# Minibinder replacements at the interface with a Serratia prophage protein

The target is a prophage protein from Serratia.

Target sequence: MKPMQLIDAQCRIEQAQQILNLWLESCNDDTDQVERTMVCAMITLLDGVPESIRAFNNGTKKTYWGPCTDDN

Starting binder sequence: PSQPERWAEALIVLLESMERRAAELGDEETRESARELRRHAKKALRAFKRGEISAGELASDLRRAFLEALIRNPNVADVLMQVVVRVAQ

Folding the sequences together gives this model.
């Protein structure tokens, strides 16, 4: 198994979100309820995750210049 | 079952699928990550059913746990994508 970088993981999650959104759009009255629930759950789980990966990546590169909680 | 229960149960099924797929790939680290997330999700769901946490807390906790697992092992994202593709077919 080749190691994956965080940027690659971000891309994979964004791709999954695109697939899930298209899949949800294709759902109709004939779609199995378990299938619809699964799609919705995956969308909910992944909501905001690429943004969080990006923020984590940026945080690692641009370290907080002070760990102090300035309002103490 | 309530909407948050259905959501959490679906996520547990997703994590089971990820655990199975990682095993097929021989990716032991990702299999273990998926297993840990599945066990965590079951505990969190029980806490929600007991009224110990809110629906919002359940969703936030599961998303945070998933993000932490993904950062520790980015291959989690690859396995999730493979499961998503398989289910979408």
């Amino acid at each position: 198994m080749k190691p994956m970088q965080l940027i690659d993981a971000q891309c994979r999650i964004e791709q999954a979100q695109q697939i899930l959104n298209l899949w949800l759009e294709s759902c109709n009255d004939d779609t199995d309820q378990v299938e619809r629930t699964m799609v919705c759950a995956m969308i909910t789980l992944l909501d905001g995750v690429p943004e969080s990966i990006r923020a984590f990546n940026n945080g690692t590169k641009k370290t907080y210049w002070g760990p102090c909680t300035d309002d103490n | 079952p309530s909407q948050p229960e259905r959501w959490a149960e679906a996520l547990i099924v997703l994590l089971e699928s990820m655990e199975r797929r990682a095993a097929e790939l021989g990716d032991e680290e990702t299999r273990e990550s998926a297993r840990e997330l599945r066990r965590h999700a079951k505990k969190a769901l029980r806490a929600f059913k007991r009224g110990e946490i809110s629906a919002g807390e359940l969703a936030s906790d599961l998303r945070r746990a998933f993000l932490e697992a993904l950062i520790r092992n980015p291959n989690v994202a690859d396995v999730l994508m493979q499961v998503v593709v398989r289910v979408a077919q």

All structures and binding effects described here, however plausible, are computed predictions and not measurements.

## Binder helices 3 and 4

The first candidate carries L70W in binder helix 3, where Leu70 rests against target Ile13 and Ile53. It ranks lower than the starting design. The variant cannot be placed reliably on the target, so its contacts are unknown, but tryptophan may be too bulky for the space between these isoleucines.

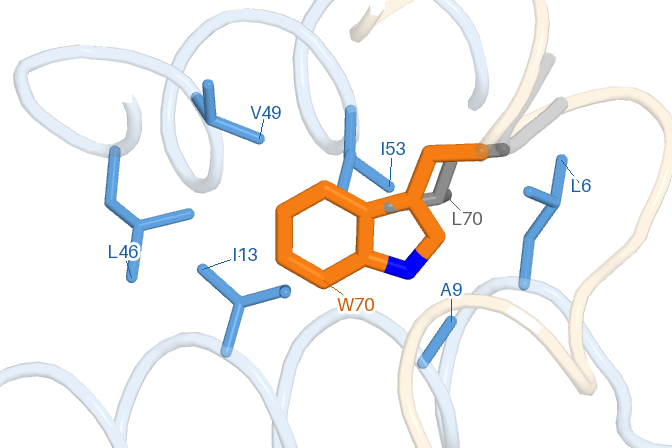
L70W is overlaid on the earlier design's pose, with the old side chain in gray, the new one in orange and target residues, including Ile13 and Ile53, in blue. Dashes in these pictures mark polar contacts in a single prediction; the text follows the consensus of the predictions, so the two can differ.

L70K exchanges the same leucine, between target Ile13 and Ile53, for lysine. The predicted effect is negative. Again no dependable binding arrangement emerges, plausibly because a charged group is costly to bury among hydrocarbon side chains.

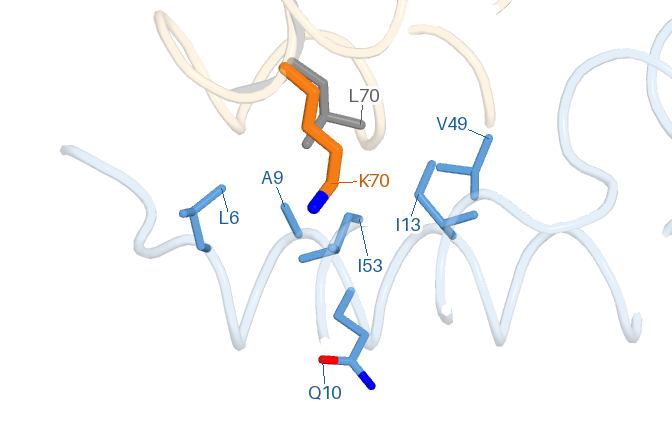
L70K is overlaid on the earlier design's pose, near target Ala9, Gln10, Ile13 and Ile53.

P74I/V84M alters binder helix 4, where Pro74 contacts target Met4 and Gln5, and Val84 contacts target Ile19 and Leu20. The pair comes out behind the starting design in the prediction. Its placement on the target is uncertain. Losing proline's rigidity or lengthening the side chain at position 84 could disturb the fit, but the two effects cannot be separated.

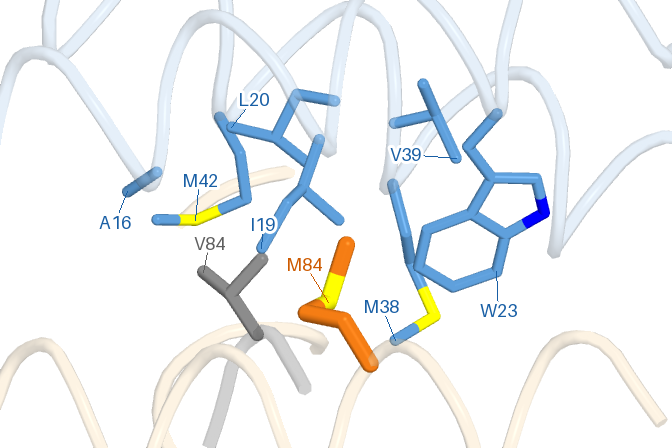
V84M is shown with target Ile19, Leu20, Trp23 and Met42.

V84Y changes only the valine that meets target Ile19 and Leu20. This replacement is predicted to weaken binding, and the starting design remains the best design so far. The modelled complex is too uncertain to assign contacts, although a large aromatic ring may crowd a site that accommodates valine.

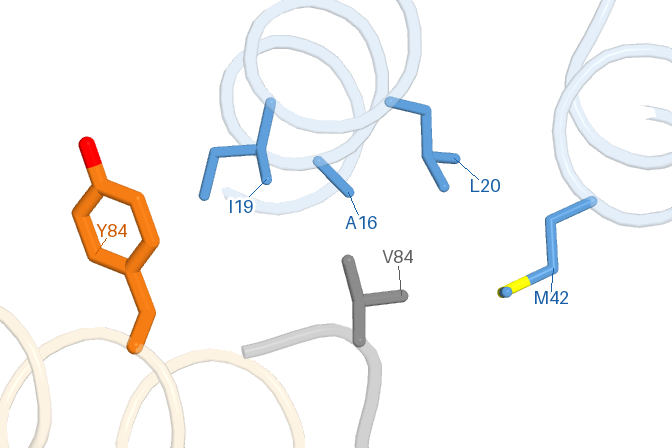
V84Y is overlaid on the earlier design's pose, beside target Ala16, Ile19, Leu20 and Met42.

L67A/M81L replaces binder Leu67, which lies against target Ser52, and binder Met81, which spans target Arg12, Gln15, Ala16 and Ile19. The candidate ranks about level with the start and is not kept. Ala67 has no persistent partner, while Leu81 retains the methionine's contacts except Ile19. The lost contacts may contribute little, unless the replacements offset each other.

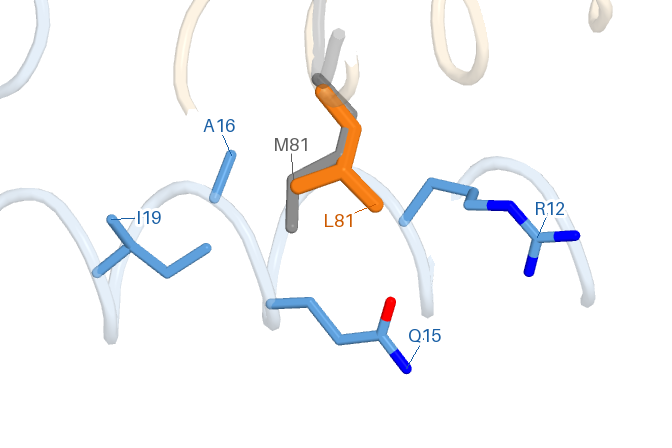
M81L is shown with target Arg12, Gln15, Ala16 and Ile19.

In F66E/A77M, the binder residues replaced are Phe66, which touches target Ile13, Leu45 and Leu46, and Ala77, which sits against target Ala9 and Ile13. The combination ranks lower than the start. It yields no trustworthy placement. Either a carboxylate on a hydrophobic patch or a long side chain in alanine's small space could be responsible.

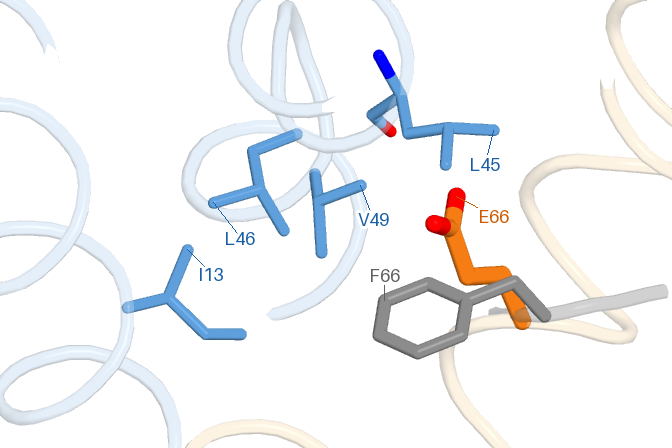
F66E is shown with target Ile13, Leu45, Leu46 and Val49.

## Around target Leu45 and Ile53

L15F lies in binder helix 1, where Leu15 makes no consistent contact with the target. This candidate ranks far higher than the start and becomes the best design so far. Phe15 reaches target Leu45, and its larger ring probably covers hydrophobic surface that leucine leaves exposed. L15F is carried forward.

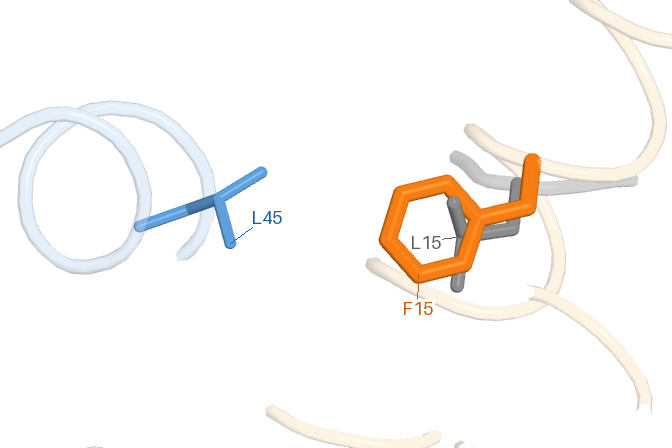
L15F is shown beside target Leu45.

With Phe15 in place, binder Leu70 contacts target Ala9 as well as Ile13 and Ile53, and L70M turns it into methionine. The predicted effect is negative relative to the L15F design. Met70 keeps the same partners, but binder Phe66 loses contact with target Val49. The longer, more flexible chain may unsettle nearby packing, suggesting that shape matters here along with hydrophobicity.

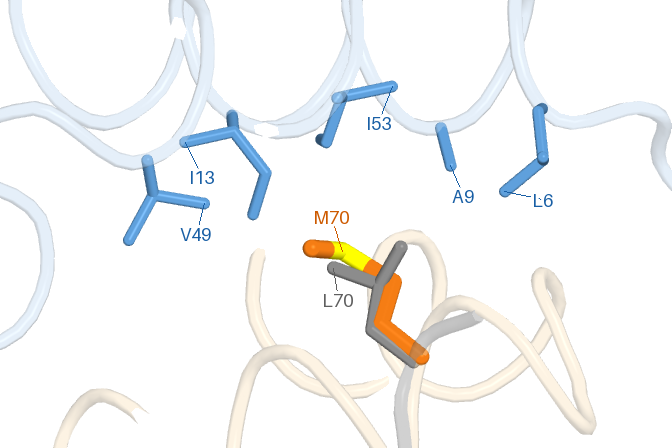
L70M is shown among target Ala9, Ile13, Val49 and Ile53.

L70E/D78E replaces that leucine together with binder Asp78, which touches target Met4 and forms a salt bridge with target Arg12. The candidate comes out far behind in the prediction. Glu70 only grazes target Leu6, Ala9 and Ile53, whereas Glu78 preserves the aspartate's interactions. Charge at the nonpolar site around position 70 is the likelier cause, though neither replacement is tested alone.

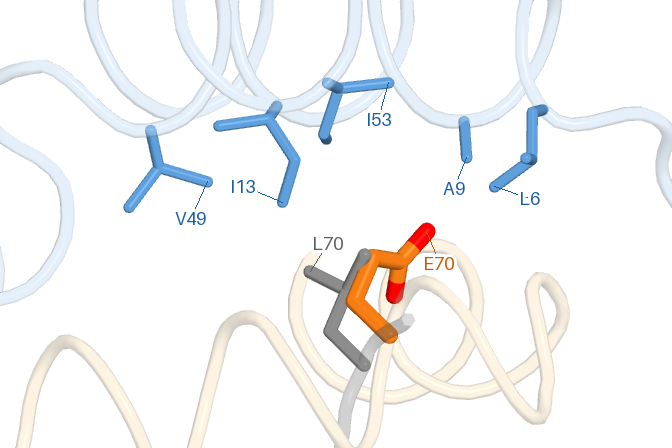
L70E is shown among target Leu6, Ala9, Ile13 and Ile53.

## Around target Ala41 and the N-terminal loop

W7E substitutes glutamate for the helix 1 tryptophan that lies against target Ala41 and Thr44. It is predicted to strengthen binding greatly and joins L15F in the best design so far. Glu7 keeps only the Ala41 contact, while binder Leu11 gains one with target Met42. Removing the bulky ring may let helix 1 settle more favorably, although the contacts do not fully explain so large a gain.

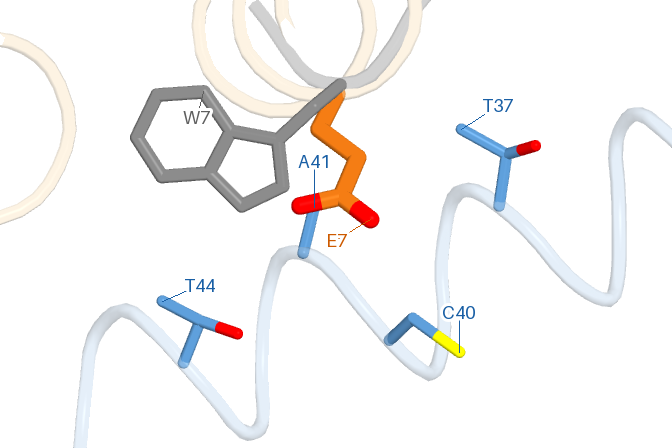
W7E is shown with target Thr37, Cys40, Ala41 and Thr44.

Binder Asn75, in helix 4, forms a hydrogen bond with the backbone of target Met4, and N75F puts phenylalanine in its place. The candidate ranks far lower than W7E/L15F. Phe75 finds no lasting contact. Binder Asp78 gains packing against target Arg12, but binder Leu11 loses target Met42, and binder Leu70 loses target Ala9 and Ile53. A ring that cannot replace the asparagine's hydrogen bond may shift how the whole binder sits.

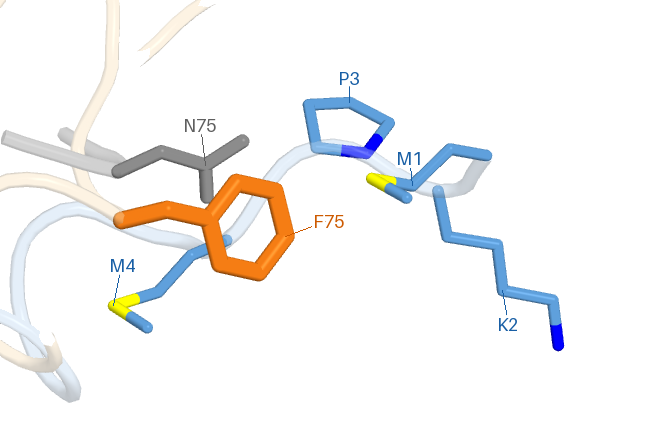
N75F is shown near target Met1, Lys2, Pro3 and Met4.

E7A shortens the binder glutamate that contacts target Ala41. This replacement is predicted to weaken binding, so Glu7 stays. Ala7 makes only glancing contact with target Thr37 and Ala41. Removing bulk therefore seems to be an incomplete explanation for W7E, and glutamate's reach or charge probably also contributes.

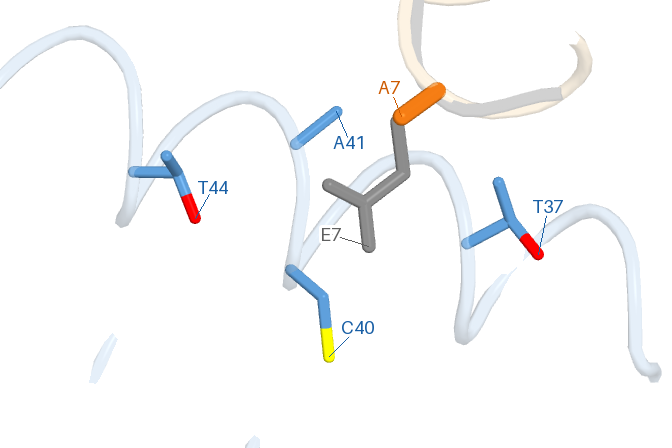
E7A is shown with target Thr37, Cys40, Ala41 and Thr44.

## The hydrophobic face and its rim

L70I/V87M changes binder Leu70, against target Ala9, Ile13 and Ile53, and binder Val87, against target Trp23. The pair comes out ahead in the prediction, and both replacements enter the best design so far. Ile70 keeps target Ile13 and Ile53, while Met87 extends from target Trp23 to Met38 and Met42.

Elsewhere, binder Asp78 and Leu80 gain packing with target Arg12 and Ile13, respectively, while binder Pro74 loses target Leu6 and binder Met81 loses target Gln15 and Ile19. Methionine's reach into a wider hydrophobic patch is a plausible source of the gain, but neither replacement can be credited separately.

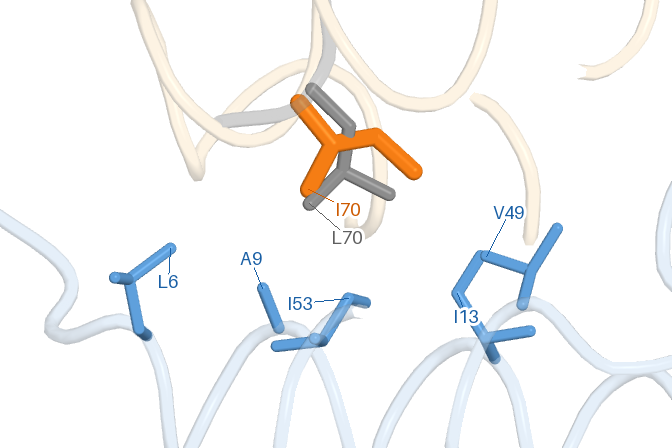
L70I is shown among target Ala9, Ile13, Val49 and Ile53.

Q3E adds a negative charge near the start of binder helix 1, where Gln3 only brushes target Gln33 and Thr37. The predicted effect is neutral, and the replacement is not kept. Glu3 has a marginal contact with target Thr37, so the position is probably too peripheral for this change to matter.

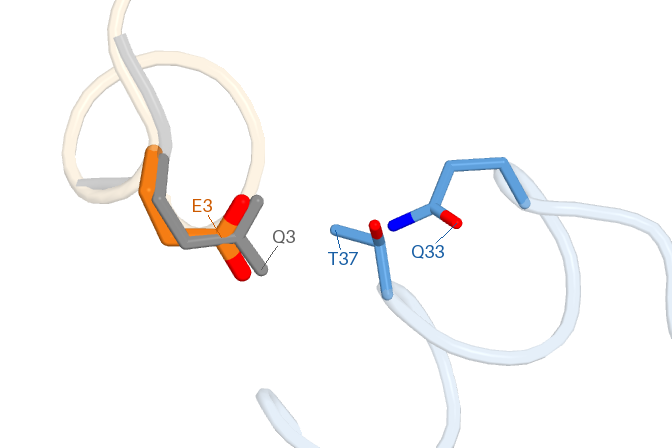
Q3E is shown near target Gln33 and Thr37.

A88M lengthens the helix 4 alanine that touches target Trp23. The candidate ranks about the same as the best design so far, which retains Ala88. Met88 keeps that contact and adds target Ile19. At the end of the helix, the extra packing may only repay the cost of ordering a flexible side chain.

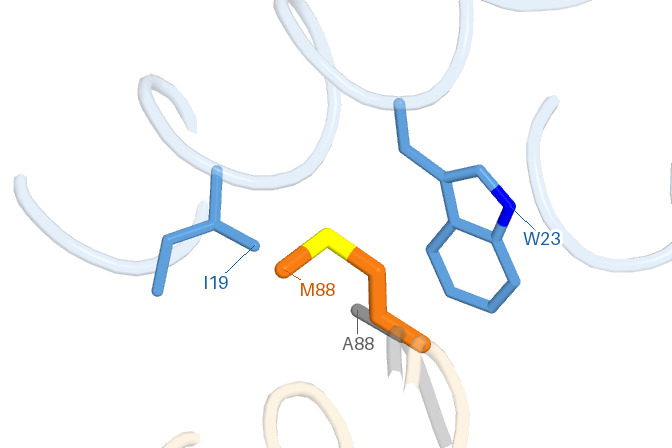
A88M is shown with target Ile19 and Trp23.

F66I exchanges the helix 3 ring that meets target Ile13, Leu45 and Leu46 for a smaller, branched side chain. Predicted binding is essentially unchanged, and Phe66 stays. Ile66 contacts only target Leu45. Considered alongside F66E/A77M, this suggests that nonpolar character may matter more here than the ring's full reach.

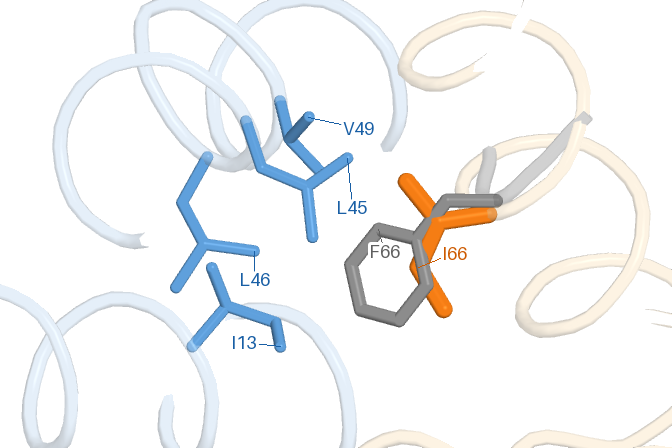
F66I is shown with target Ile13, Leu45, Leu46 and Val49.

L14R/A77T replaces binder Leu14, which contacts target Met42, and binder Ala77, which contacts target Ala9 and Ile13. The candidate ranks lower than the best design so far. Both positions keep their partners, with Arg14 adding target Met38 and Thr77 adding target Arg12.

Binder Asn75 regains a hydrogen bond to the backbone of target Met4, binder Met81 recovers target Gln15, and binder Leu80 trades target Ile13 for Met42. Binder Val13 and Asp78 lose packing with target Met38 and Arg12, respectively. Charge beside the target methionines, crowding at position 77, or both may outweigh the added contacts.

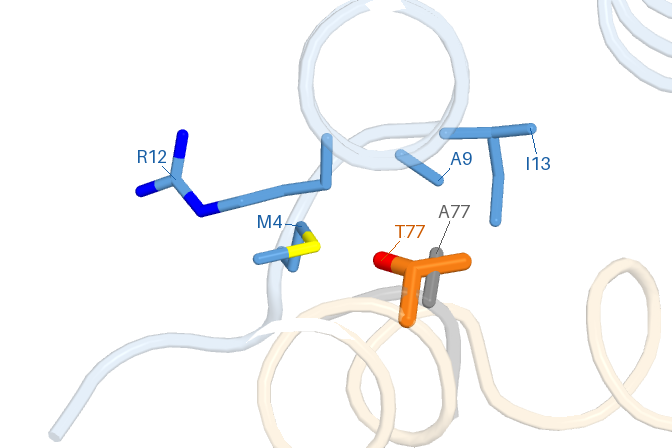
A77T is shown with target Met4, Ala9, Arg12 and Ile13.

A59L enlarges a helix 3 alanine that lies just within reach of target Thr44. It comes out even with the best design so far in the prediction and is not adopted. Leu59 rests against that threonine, binder Arg63 gains a hydrogen bond to the backbone of target Leu45, and binder Leu67 reaches target Ile53. The contacts do not explain why the ranking stays level.

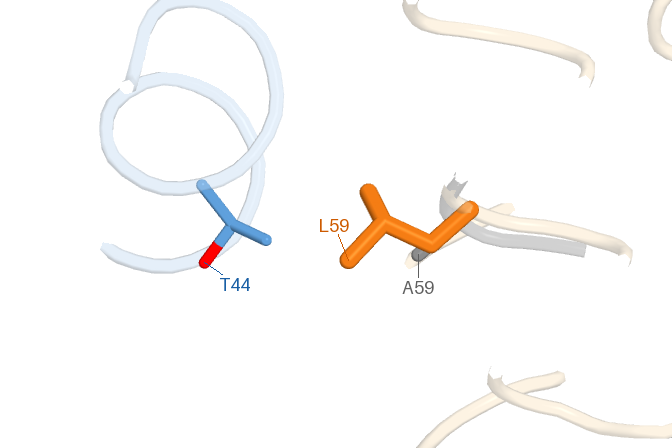
A59L is shown beside target Thr44.

## The interface as a whole

The best design overall carries W7E/L15F/L70I/V87M. It ranks far higher than the starting design, and its interface is predicted with confidence.

Final binder sequence: PSQPEREAEALIVLFESMERRAAELGDEETRESARELRRHAKKALRAFKRGEISAGELASDLRRAFLEAIIRNPNVADVLMQVVVRMAQ

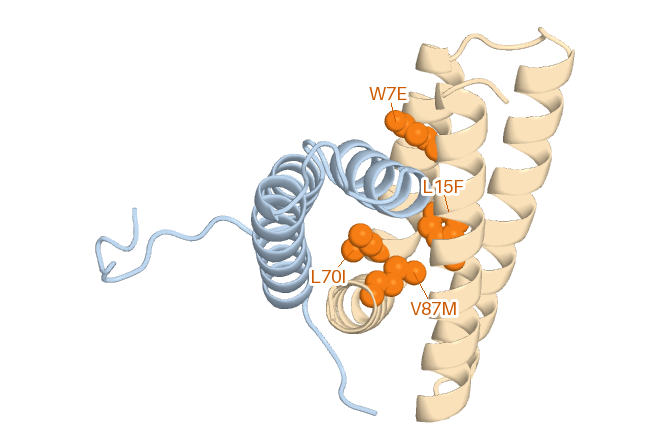
The final complex is shown with the target in pale blue, the binder in pale orange and the side chains of W7E/L15F/L70I/V87M as orange spheres.

The predictions favor a binder that covers the target's hydrophobic helical surface with well-fitted nonpolar side chains. On binder helix 1, Ala10, Leu11, Val13, Leu14 and Phe15 together cover target Met38, Ala41, Met42 and Leu45. The clearest preferences are for phenylalanine over leucine at position 15 and for glutamate over tryptophan or alanine at position 7.

On binder helix 3, position 70 favors a branched aliphatic residue between target Ile13 and Ile53, while position 66 accepts phenylalanine or isoleucine. On helix 4, the best design keeps compact residues at positions 77 and 84. Its Met87, favored in combination with Ile70, reaches target Trp23, Met38 and Met42.

Polar interactions accompany this packing. Binder Arg63 forms hydrogen bonds with the target backbone at Thr44 and Asp47, and binder Asp78 pairs with target Arg12, although neither contribution is isolated. Binder position 75 strongly favors asparagine over phenylalanine, even though its hydrogen bond is not a steady feature of the final model.

The predictions argue against charge, a large ring or methionine at binder position 70, and against tyrosine at position 84. Paired replacements also suggest caution with charge at positions 14 and 66 and with larger residues at position 77. Added contacts at positions 59 and 88 bring no predicted benefit, so the size and chemistry of each side chain appear to be a better guide than contact alone.